The target is a bacterial growth inhibitor.

Target sequence: MTKYKFGDIVLVIFPQTDGGLKKRPAMAVLDIGDDDIVLAPITTTPRKGKGDYKIKDWQMGGLLNESWLRLAKVTCIEKVDIEYSLGHISSFDKIKIVSIWKRLF

Starting nanobody, numbered sequentially along the chain: QVQLQESGGGLVQPGGSLRLSCAASGSVSSIYAMGWYRQAPGKQRELVAAINIYGVTSYADSVKGRFTISRDNAKNTVYLQMNSLKPEDTAVYYCTALETINLELYWGQGTQVTVSS

In silico complex, binder last:
């Protein structure tokens, strides 16, 4: 099972209540090496709430459009639901993201 | 619609090397990332390596340092150079491509890699 690093950007499959599947990008927050992972969702919908961050170097991170990271909306999923690796956040974005994350506590 | 054709599989001794190739055809302008899954008998399939249109690569921990993914953009072809092969690398290797519009993952027919000891 792959161990993901903080800042890895992945494509995640989420089951929906209607039996369908929704795919969305997410950033790895915490992986201790077991079968689960904590991810923060990424959206193309602009967000200005607490814990939201507009990714500056989204193209380098492997995203297709301007994107917002939602650090206050982390969730734990099974690693089998990660369908593909898209990239990794830039060093610039990592500094900003870590600062926001620390302030949430 | 994207079609994927793998080549380069085969039988090799432990410590040996193989190079897999995967050519994409069809709606290739919509391809965002390409990569390789593998599935050994009785095991779940796993993403082995991927490369996106920006050249950003990722690898499963089990293959880091031994496998290298690369892309020839002019030919819409990805390669997986597999060095220092081990019996646990024995699997069917599937080329995969992720398209941009619907985030659909396309699969090749697979190529067998057997590392016999």
């Amino acid at each position: 099972m792959t161990k993901y690093k903080f800042g890895d950007i992945v494509l995640v499959i989420f089951p929906q209540t209607d039996g369908g599947l929704k795919k969305r990008p997410a950033m790895a927050v915490l992986d201790i090496g077991d079968d689960d992972i904590v991810l923060a969702p990424i959206t193309t919908t602009p967000r200005k709430g607490k814990g939201d961050y507009k990714i500056k170097d989204w193209q380098m991170g492997g995203l297709l459009n301007e994107s917002w990271l939602r650090l206050a909306k982390v969730t734990c999923i099974e690693k089998v639901d990660i369908e593909y690796s898209l990239g990794h956040i830039s060093s610039f974005d990592k500094i900003k993201i870590v600062s926001i994350w620390k302030r949430l506590f | 619609q994207v079609q994927l054709q793998e080549s380069g599989g085969g039988l090799v001794q432990p410590g040996g090397s193989l190079r897999l190739s995967c050519a994409a055809s069809g709606s290739v302008s919509s391809i965002y990332a390409m990569g390789w899954y593998r599935q050994a008998p009785g095991k779940q399939r796993e993403l082995v390596a991927a490369i996106n249109i920006y050249g950003v690569t990722s690898y499963a921990d089990s293959v880091k340092g031994r496998f290298t993914i690369s892309r020839d953009n002019a030919k819409n072809t990805v390669y997986l150079q597999m060095n220092s092969l081990k019996p646990e690398d024995t699997a069917v290797y599937y080329c995969t491509a992720l398209e941009t519009i619907n985030l659909e993952l396309y699969w090749g027919q697979g190529t067998q890699v057997t590392v016999s000891s």

All structures and effects on binding described here are computed predictions, not laboratory measurements.

## Design 1: A50V

A50V is under evaluation, and the result is predicted to bind more loosely than the baseline, which is the starting nanobody. Binder A50, in CDR2, rests against target Y84, and valine keeps that contact. The contacts do not explain the decline, though a branched side chain may crowd the tyrosine.

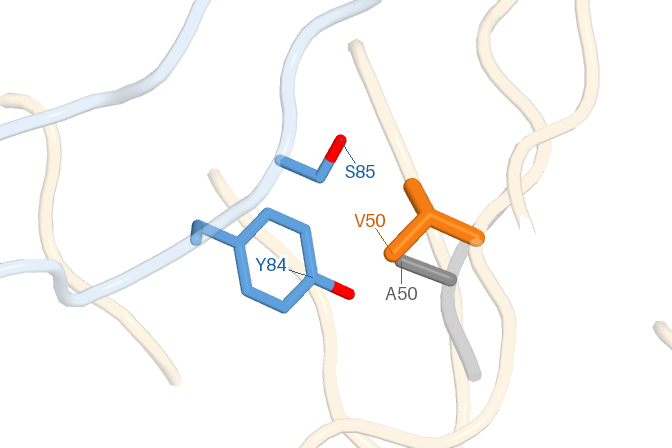
A50V beside target Y84 and S85, with the old side chain gray, the new one orange and target residues blue. Dashes in these pictures mark polar contacts in a single prediction; the discussion ignores those that don't recur across predictions.

## Design 2: S58G

With S58G, predicted binding deteriorates sharply, and no reliable complex emerges. Binder S58, in CDR2, only grazes target S85, so that contact hardly accounts for the drop. Glycine's flexibility may unsettle the local backbone.

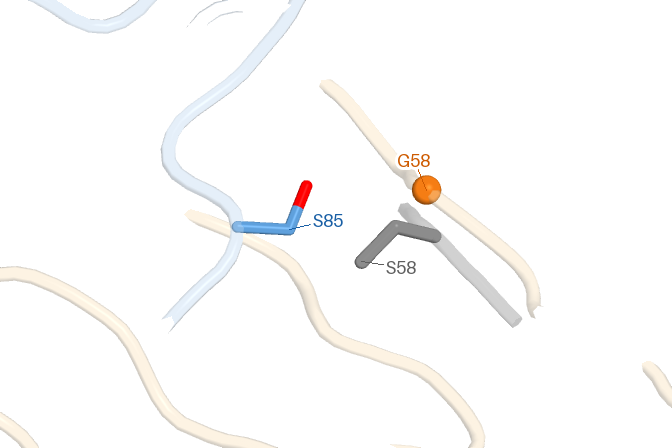
S58G near target S85.

## Design 3: L103I and L105P

L103I and L105P, placed in the baseline, shift predicted binding far downward and leave the binder's placement uncertain. In CDR3, L103 lies against target L11 and K23, with its backbone hydrogen-bonded to K23, while L105 covers target E83 and Y84. Isoleucine branches close to the backbone and proline restricts it, so either could distort the loop.

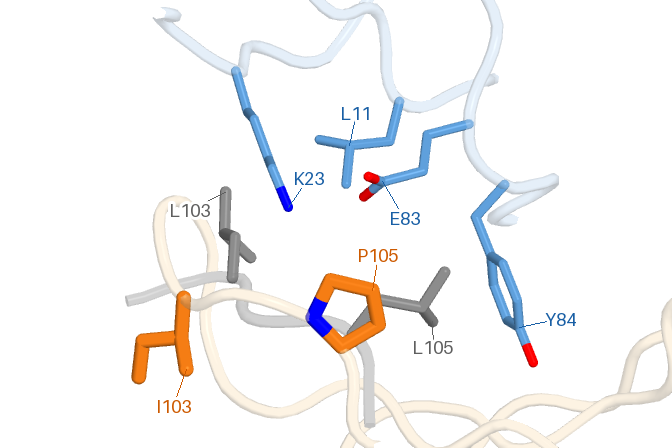
L103I and L105P laid onto the baseline's pose, with target L11, K23, E83 and Y84.

## Design 4: G35L and A50F

Here G35L and A50F are tested together, giving a much weaker predicted binder with no dependable docking. Binder G35, in CDR1, hydrogen-bonds through its backbone to target Y84, which A50 also touches. Large side chains at these positions probably fill space the tyrosine needs.

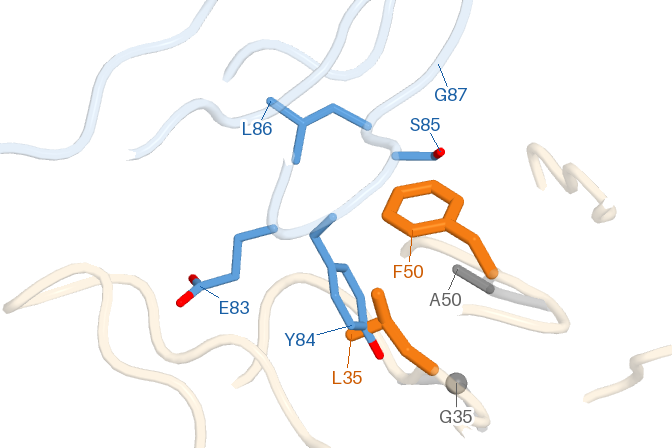
G35L and A50F laid onto the baseline's pose, with target E83 through G87.

## Design 5: G35P

For G35P, predicted binding falls far below the baseline, without a trustworthy complex. Proline has no backbone NH to donate, and its ring adds bulk where glycine has none. Either feature could disrupt the hydrogen bond to target Y84.

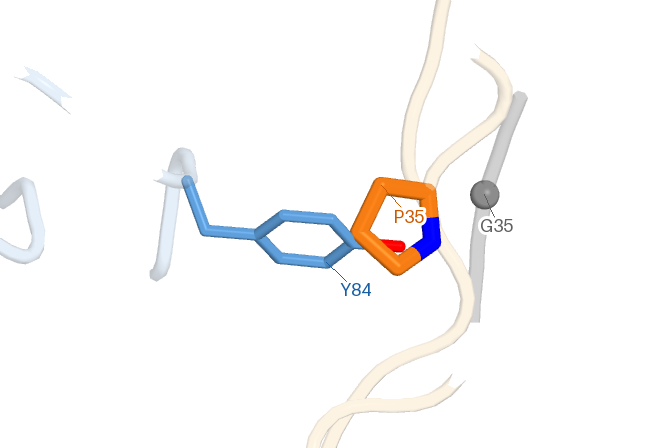
G35P laid onto the baseline's pose, beside target Y84.

## Design 6: L105V

Putting L105V into the baseline weakens predicted binding. Valine still meets target E83 and Y84, but other contacts move. Binder Y37 trades its hydrogen bond to the target's E83 backbone for one to the S85 backbone, binder L47 leaves target Y84, and binder Y32 leaves target L86. Leucine's longer reach may help keep the interface seated.

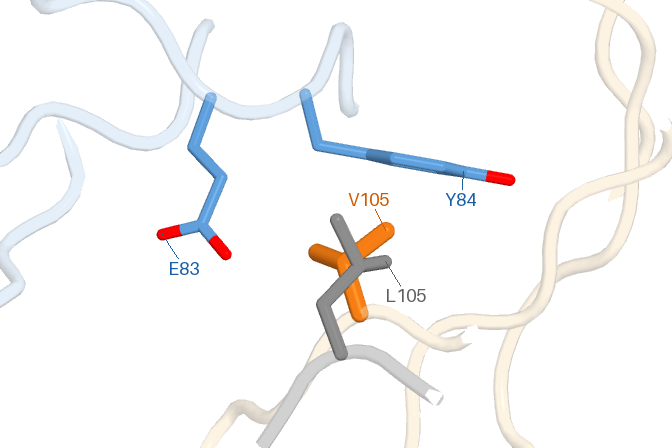
L105V beside target E83 and Y84.

## Design 7: Y54I and Y59W

This design carries Y54I and Y59W, both in CDR2, and is predicted to bind far more loosely, with no reliable placement. Binder Y54 lies against target Q59 and G62, whereas binder Y59 has no consistent contact with the target. Losing the flat ring at 54 is a plausible cause, but an indirect effect of W59 cannot be excluded.

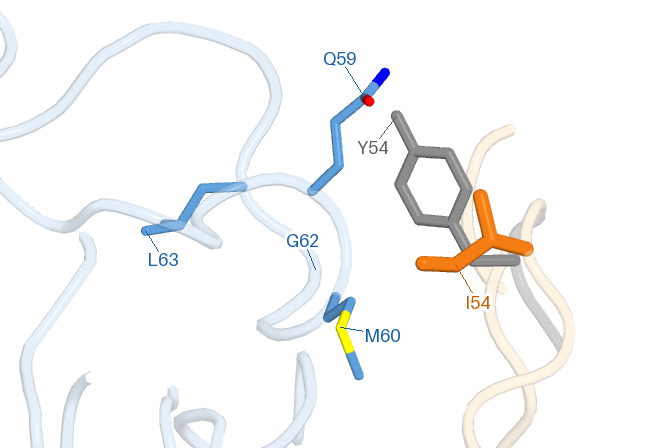
Y54I near target Q59, M60, G62 and L63.

## Design 8: A33F and L98W

With A33F and L98W, expected binding drops steeply and the docking becomes uncertain. Binder A33, in CDR1, touches target Y84, and binder L98, in CDR3, contacts both Y84 and target L11. Added aromatic rings may overfill this region, though the pair cannot show which matters more.

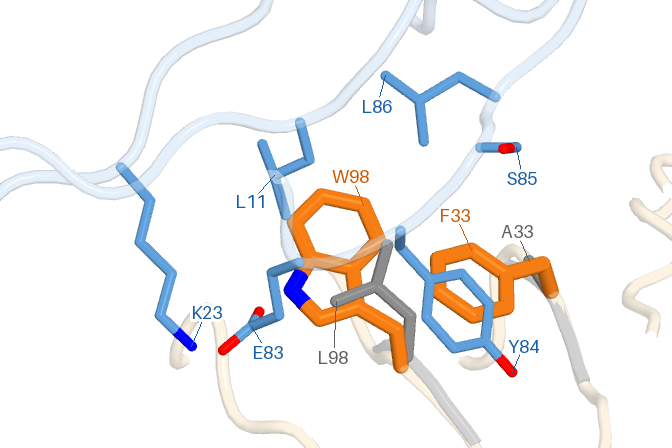
A33F and L98W laid onto the baseline's pose, with target L11, K23 and E83 through L86.

## Design 9: T96I and L98F

T96I and L98F, introduced into CDR3, move predicted binding far below the baseline, and no credible complex forms. Binder T96 nestles against target Y84 and hydrogen-bonds to it through both backbone and side chain. Isoleucine lacks the hydroxyl for that side-chain bond, while phenylalanine at 98 may crowd target L11 and Y84. Either could be responsible.

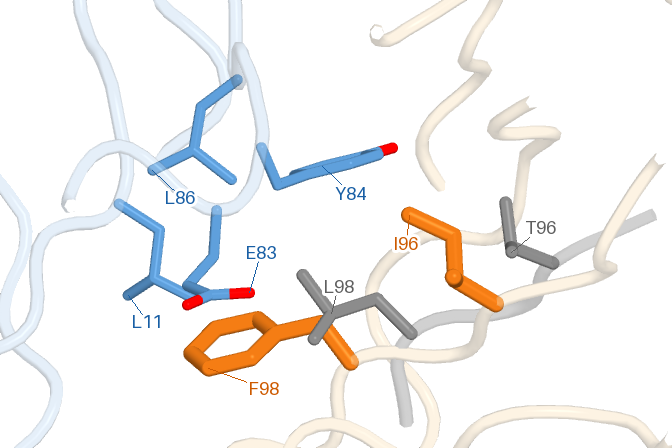
T96I and L98F near target L11, E83, Y84 and L86.

## Design 10: A97P

The substitution is A97P, and it yields a far looser predicted binder whose position is unresolved. Binder A97 merely brushes target Y84, but it sits between T96 and L98, which both hold that residue. Proline probably distorts the backbone that positions them.

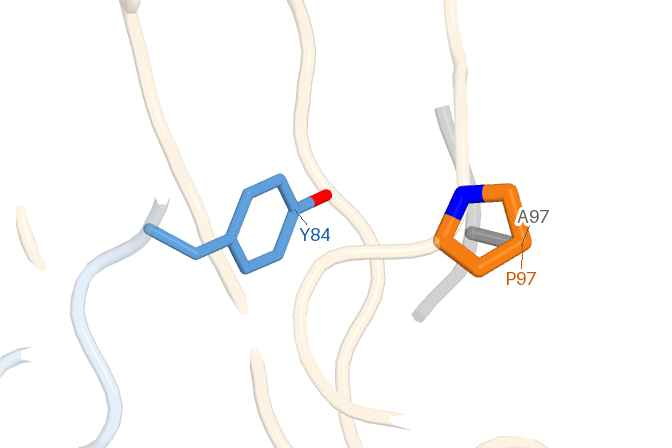
A97P laid onto the baseline's pose, near target Y84.

## Design 11: Y54R

For Y54R, computed binding deteriorates greatly, with no dependable complex. A flexible, charged side chain replaces the ring that lay against target Q59 and G62. Since this substitution comes alone, it suggests that this shallow patch prefers a broad aromatic face.

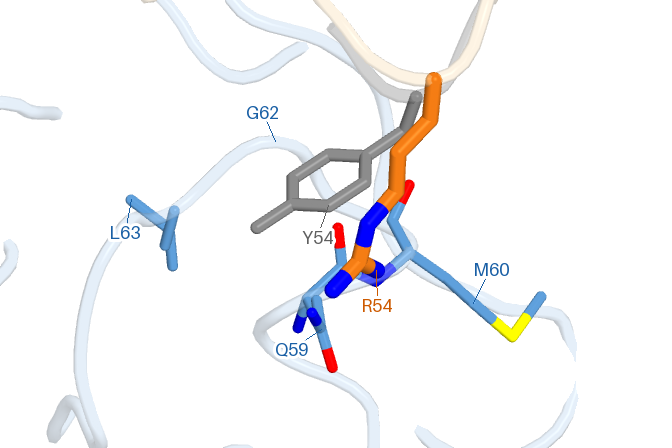
Y54R laid onto the baseline's pose, with target Q59, M60, G62 and L63.

## Design 12: Y54W and S58W

Y54W and S58W, placed in the baseline, shift predicted binding favorably. Binder W54 retains the contacts with target Q59 and G62 and extends to L63. Where serine only grazed target S85, binder W58 lies against it and reaches target T2 and Y4.

Both tryptophans appear to cover additional target surface at the edges of the interface, although neither can be credited separately. This design becomes the baseline.

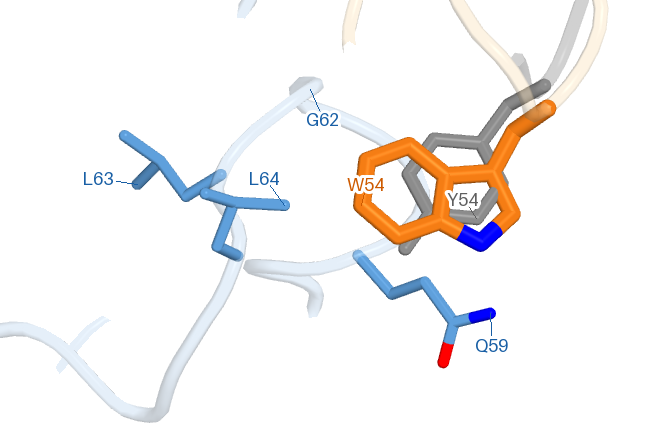
Y54W beside target Q59, G62, L63 and L64.

## Design 13: Y32N and W58N

Now Y32N and W58N are evaluated, and the binder is predicted to be much looser than the new baseline. In CDR1, N32 preserves the tyrosine's hydrogen bond to the target's G62 backbone but gives up its packing against target G62, L64 and L86. Binder N58 loses target T2 and Y4 and only skims D8, S85 and G87.

Binder L47 also separates from target Y84 and S85, and binder A50 from Y84. The retained hydrogen bond seems unable to compensate for so much lost packing.

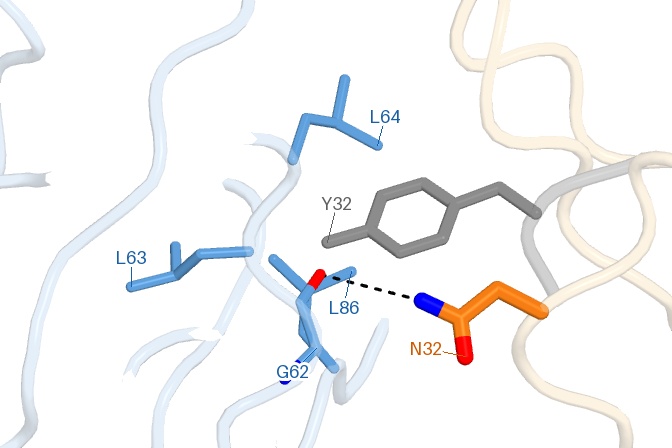
Y32N near target G62, L63, L64 and L86.

## Design 14: A33S

With A33S, predicted binding declines. Serine still touches target Y84, while binder V56 gains contact with target M60 and binder W54 loses target G62. These shifts give no clear explanation, but a hydroxyl may be costly to bury where a methyl group sat.

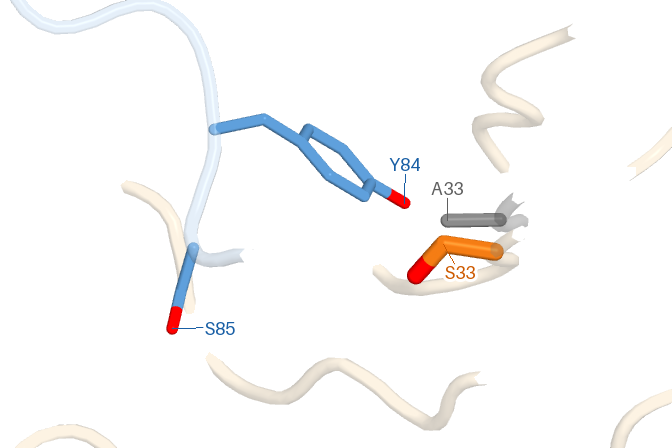
A33S beside target Y84 and S85.

## Design 15: Y32I

Introducing Y32I into the baseline strengthens predicted binding. Isoleucine keeps the contact with target L64, but loses those with target G62 and L86, including the hydrogen bond to the G62 backbone. Elsewhere, binder N52 gains a hydrogen bond to the target's M60 backbone, binder W54 settles against M60, and binder A50 leaves target Y84.

A compact nonpolar side chain may satisfy L64 while letting CDR2 fit more closely, so a position can lose contacts and still help the whole. Y32I joins the baseline.

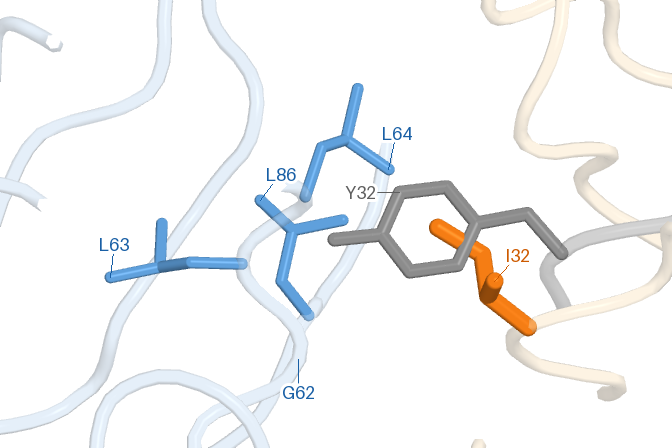
Y32I near target G62, L63, L64 and L86.

## Design 16: G35R and L98A

The pair examined is G35R and L98A, and predicted binding is far weaker, with no reliable docking. Arginine brings bulk and charge to the site where glycine's backbone meets target Y84. Alanine removes most of the side chain that touched target L11 and Y84. Crowding at 35 and a cavity at 98 are both plausible causes.

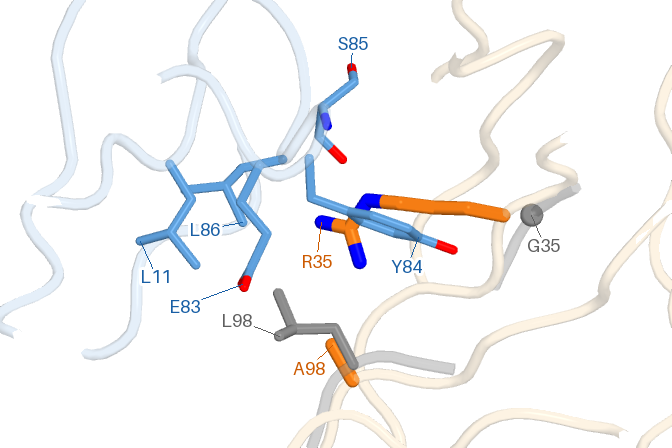
G35R and L98A laid onto the baseline's pose, with target L11 and E83 through L86.

## Design 17: I32F and L105I

For I32F and L105I, modelled binding worsens relative to the baseline. Binder F32 still touches target L64, and binder I105 still touches target E83 and Y84. However, binder N52 loses its hydrogen bonds to the backbone of target M60 and L86, and binder A33 loses target Y84.

A new salt bridge between binder D61 and target K5 does not offset the decline. Both substitutions stay hydrophobic, which suggests that shape matters at one or both positions.

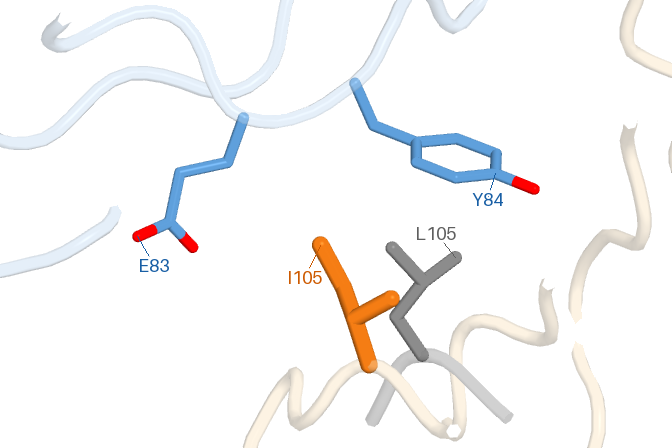
L105I beside target E83 and Y84.

## Design 18: N52K

N52K, placed in the baseline, greatly reduces predicted binding and leaves the complex unresolved. Binder N52, in CDR2, links the backbones of target M60 and L86 through hydrogen bonds. Its short amide can both donate and accept, whereas lysine's longer, charged side chain only donates and probably cannot reproduce that geometry.

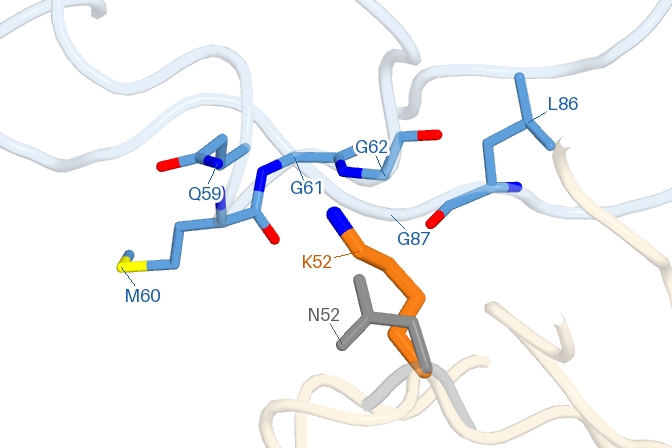
N52K laid onto the baseline's pose, with target Q59 through G62, L86 and G87.

## Design 19: L103Y

This time the substitution is L103Y, and the binder is predicted to be tighter than the baseline. Tyrosine preserves the packing against target L11 and K23 and the backbone hydrogen bond to K23, and it also reaches target L64. The ring appears to extend a hydrophobic contact without disturbing the loop. L103Y is kept.

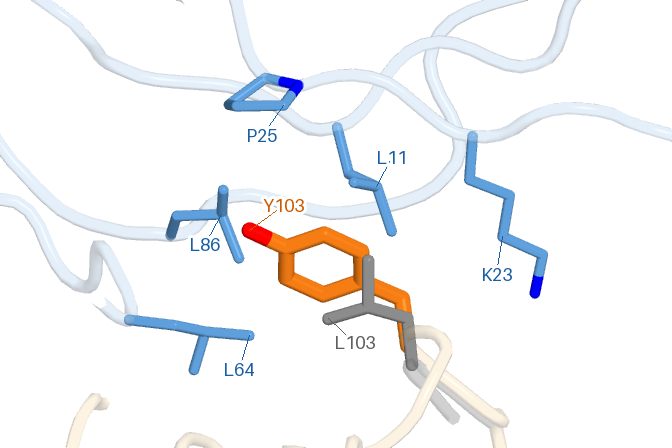
L103Y among target L11, K23, P25, L64 and L86.

## What the predictions favor

Design 19 is the best overall, combining Y32I, Y54W, S58W and L103Y. It is predicted to bind far better than the starting nanobody, and its interface is modelled with confidence.

Final sequence: QVQLQESGGGLVQPGGSLRLSCAASGSVSSIIAMGWYRQAPGKQRELVAAINIWGVTWYADSVKGRFTISRDNAKNTVYLQMNSLKPEDTAVYYCTALETINYELYWGQGTQVTVSS

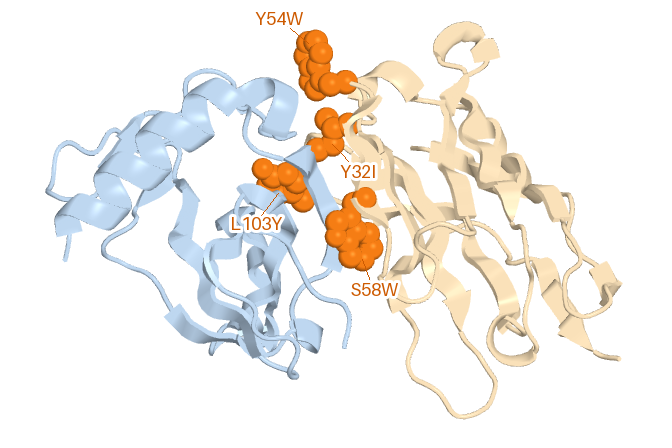
The whole final complex, with the target pale blue, the binder pale orange and side chains that differ from the start as orange spheres.

The interface centers on target Y84, surrounded by binder A33, G35, Y37, L47, T96, L98 and L105. Here the predictions favor the original fit: glycine at 35, alanine at 33 and nearby 50, a hydrogen-bonding threonine at 96, and leucines at 98 and 105. Some of these preferences rest only on paired substitutions. Binder Y37 and N52 add hydrogen bonds to the target's backbone, with N52 bridging M60 and L86.

Predicted gains come around this center. They favor a compact hydrophobic side chain at binder 32 against target L64, and tyrosine at 103 across target L11, K23 and L64. They also favor the tryptophan pair, with binder 54 against target Q59 and M60 and binder 58 against target T2, Y4 and S85.

The predictions argue against added bulk or polarity around target Y84, proline at binder 35 or 97, long positively charged side chains at 52 or 54, glycine at 58, and branching next to the backbone at 105.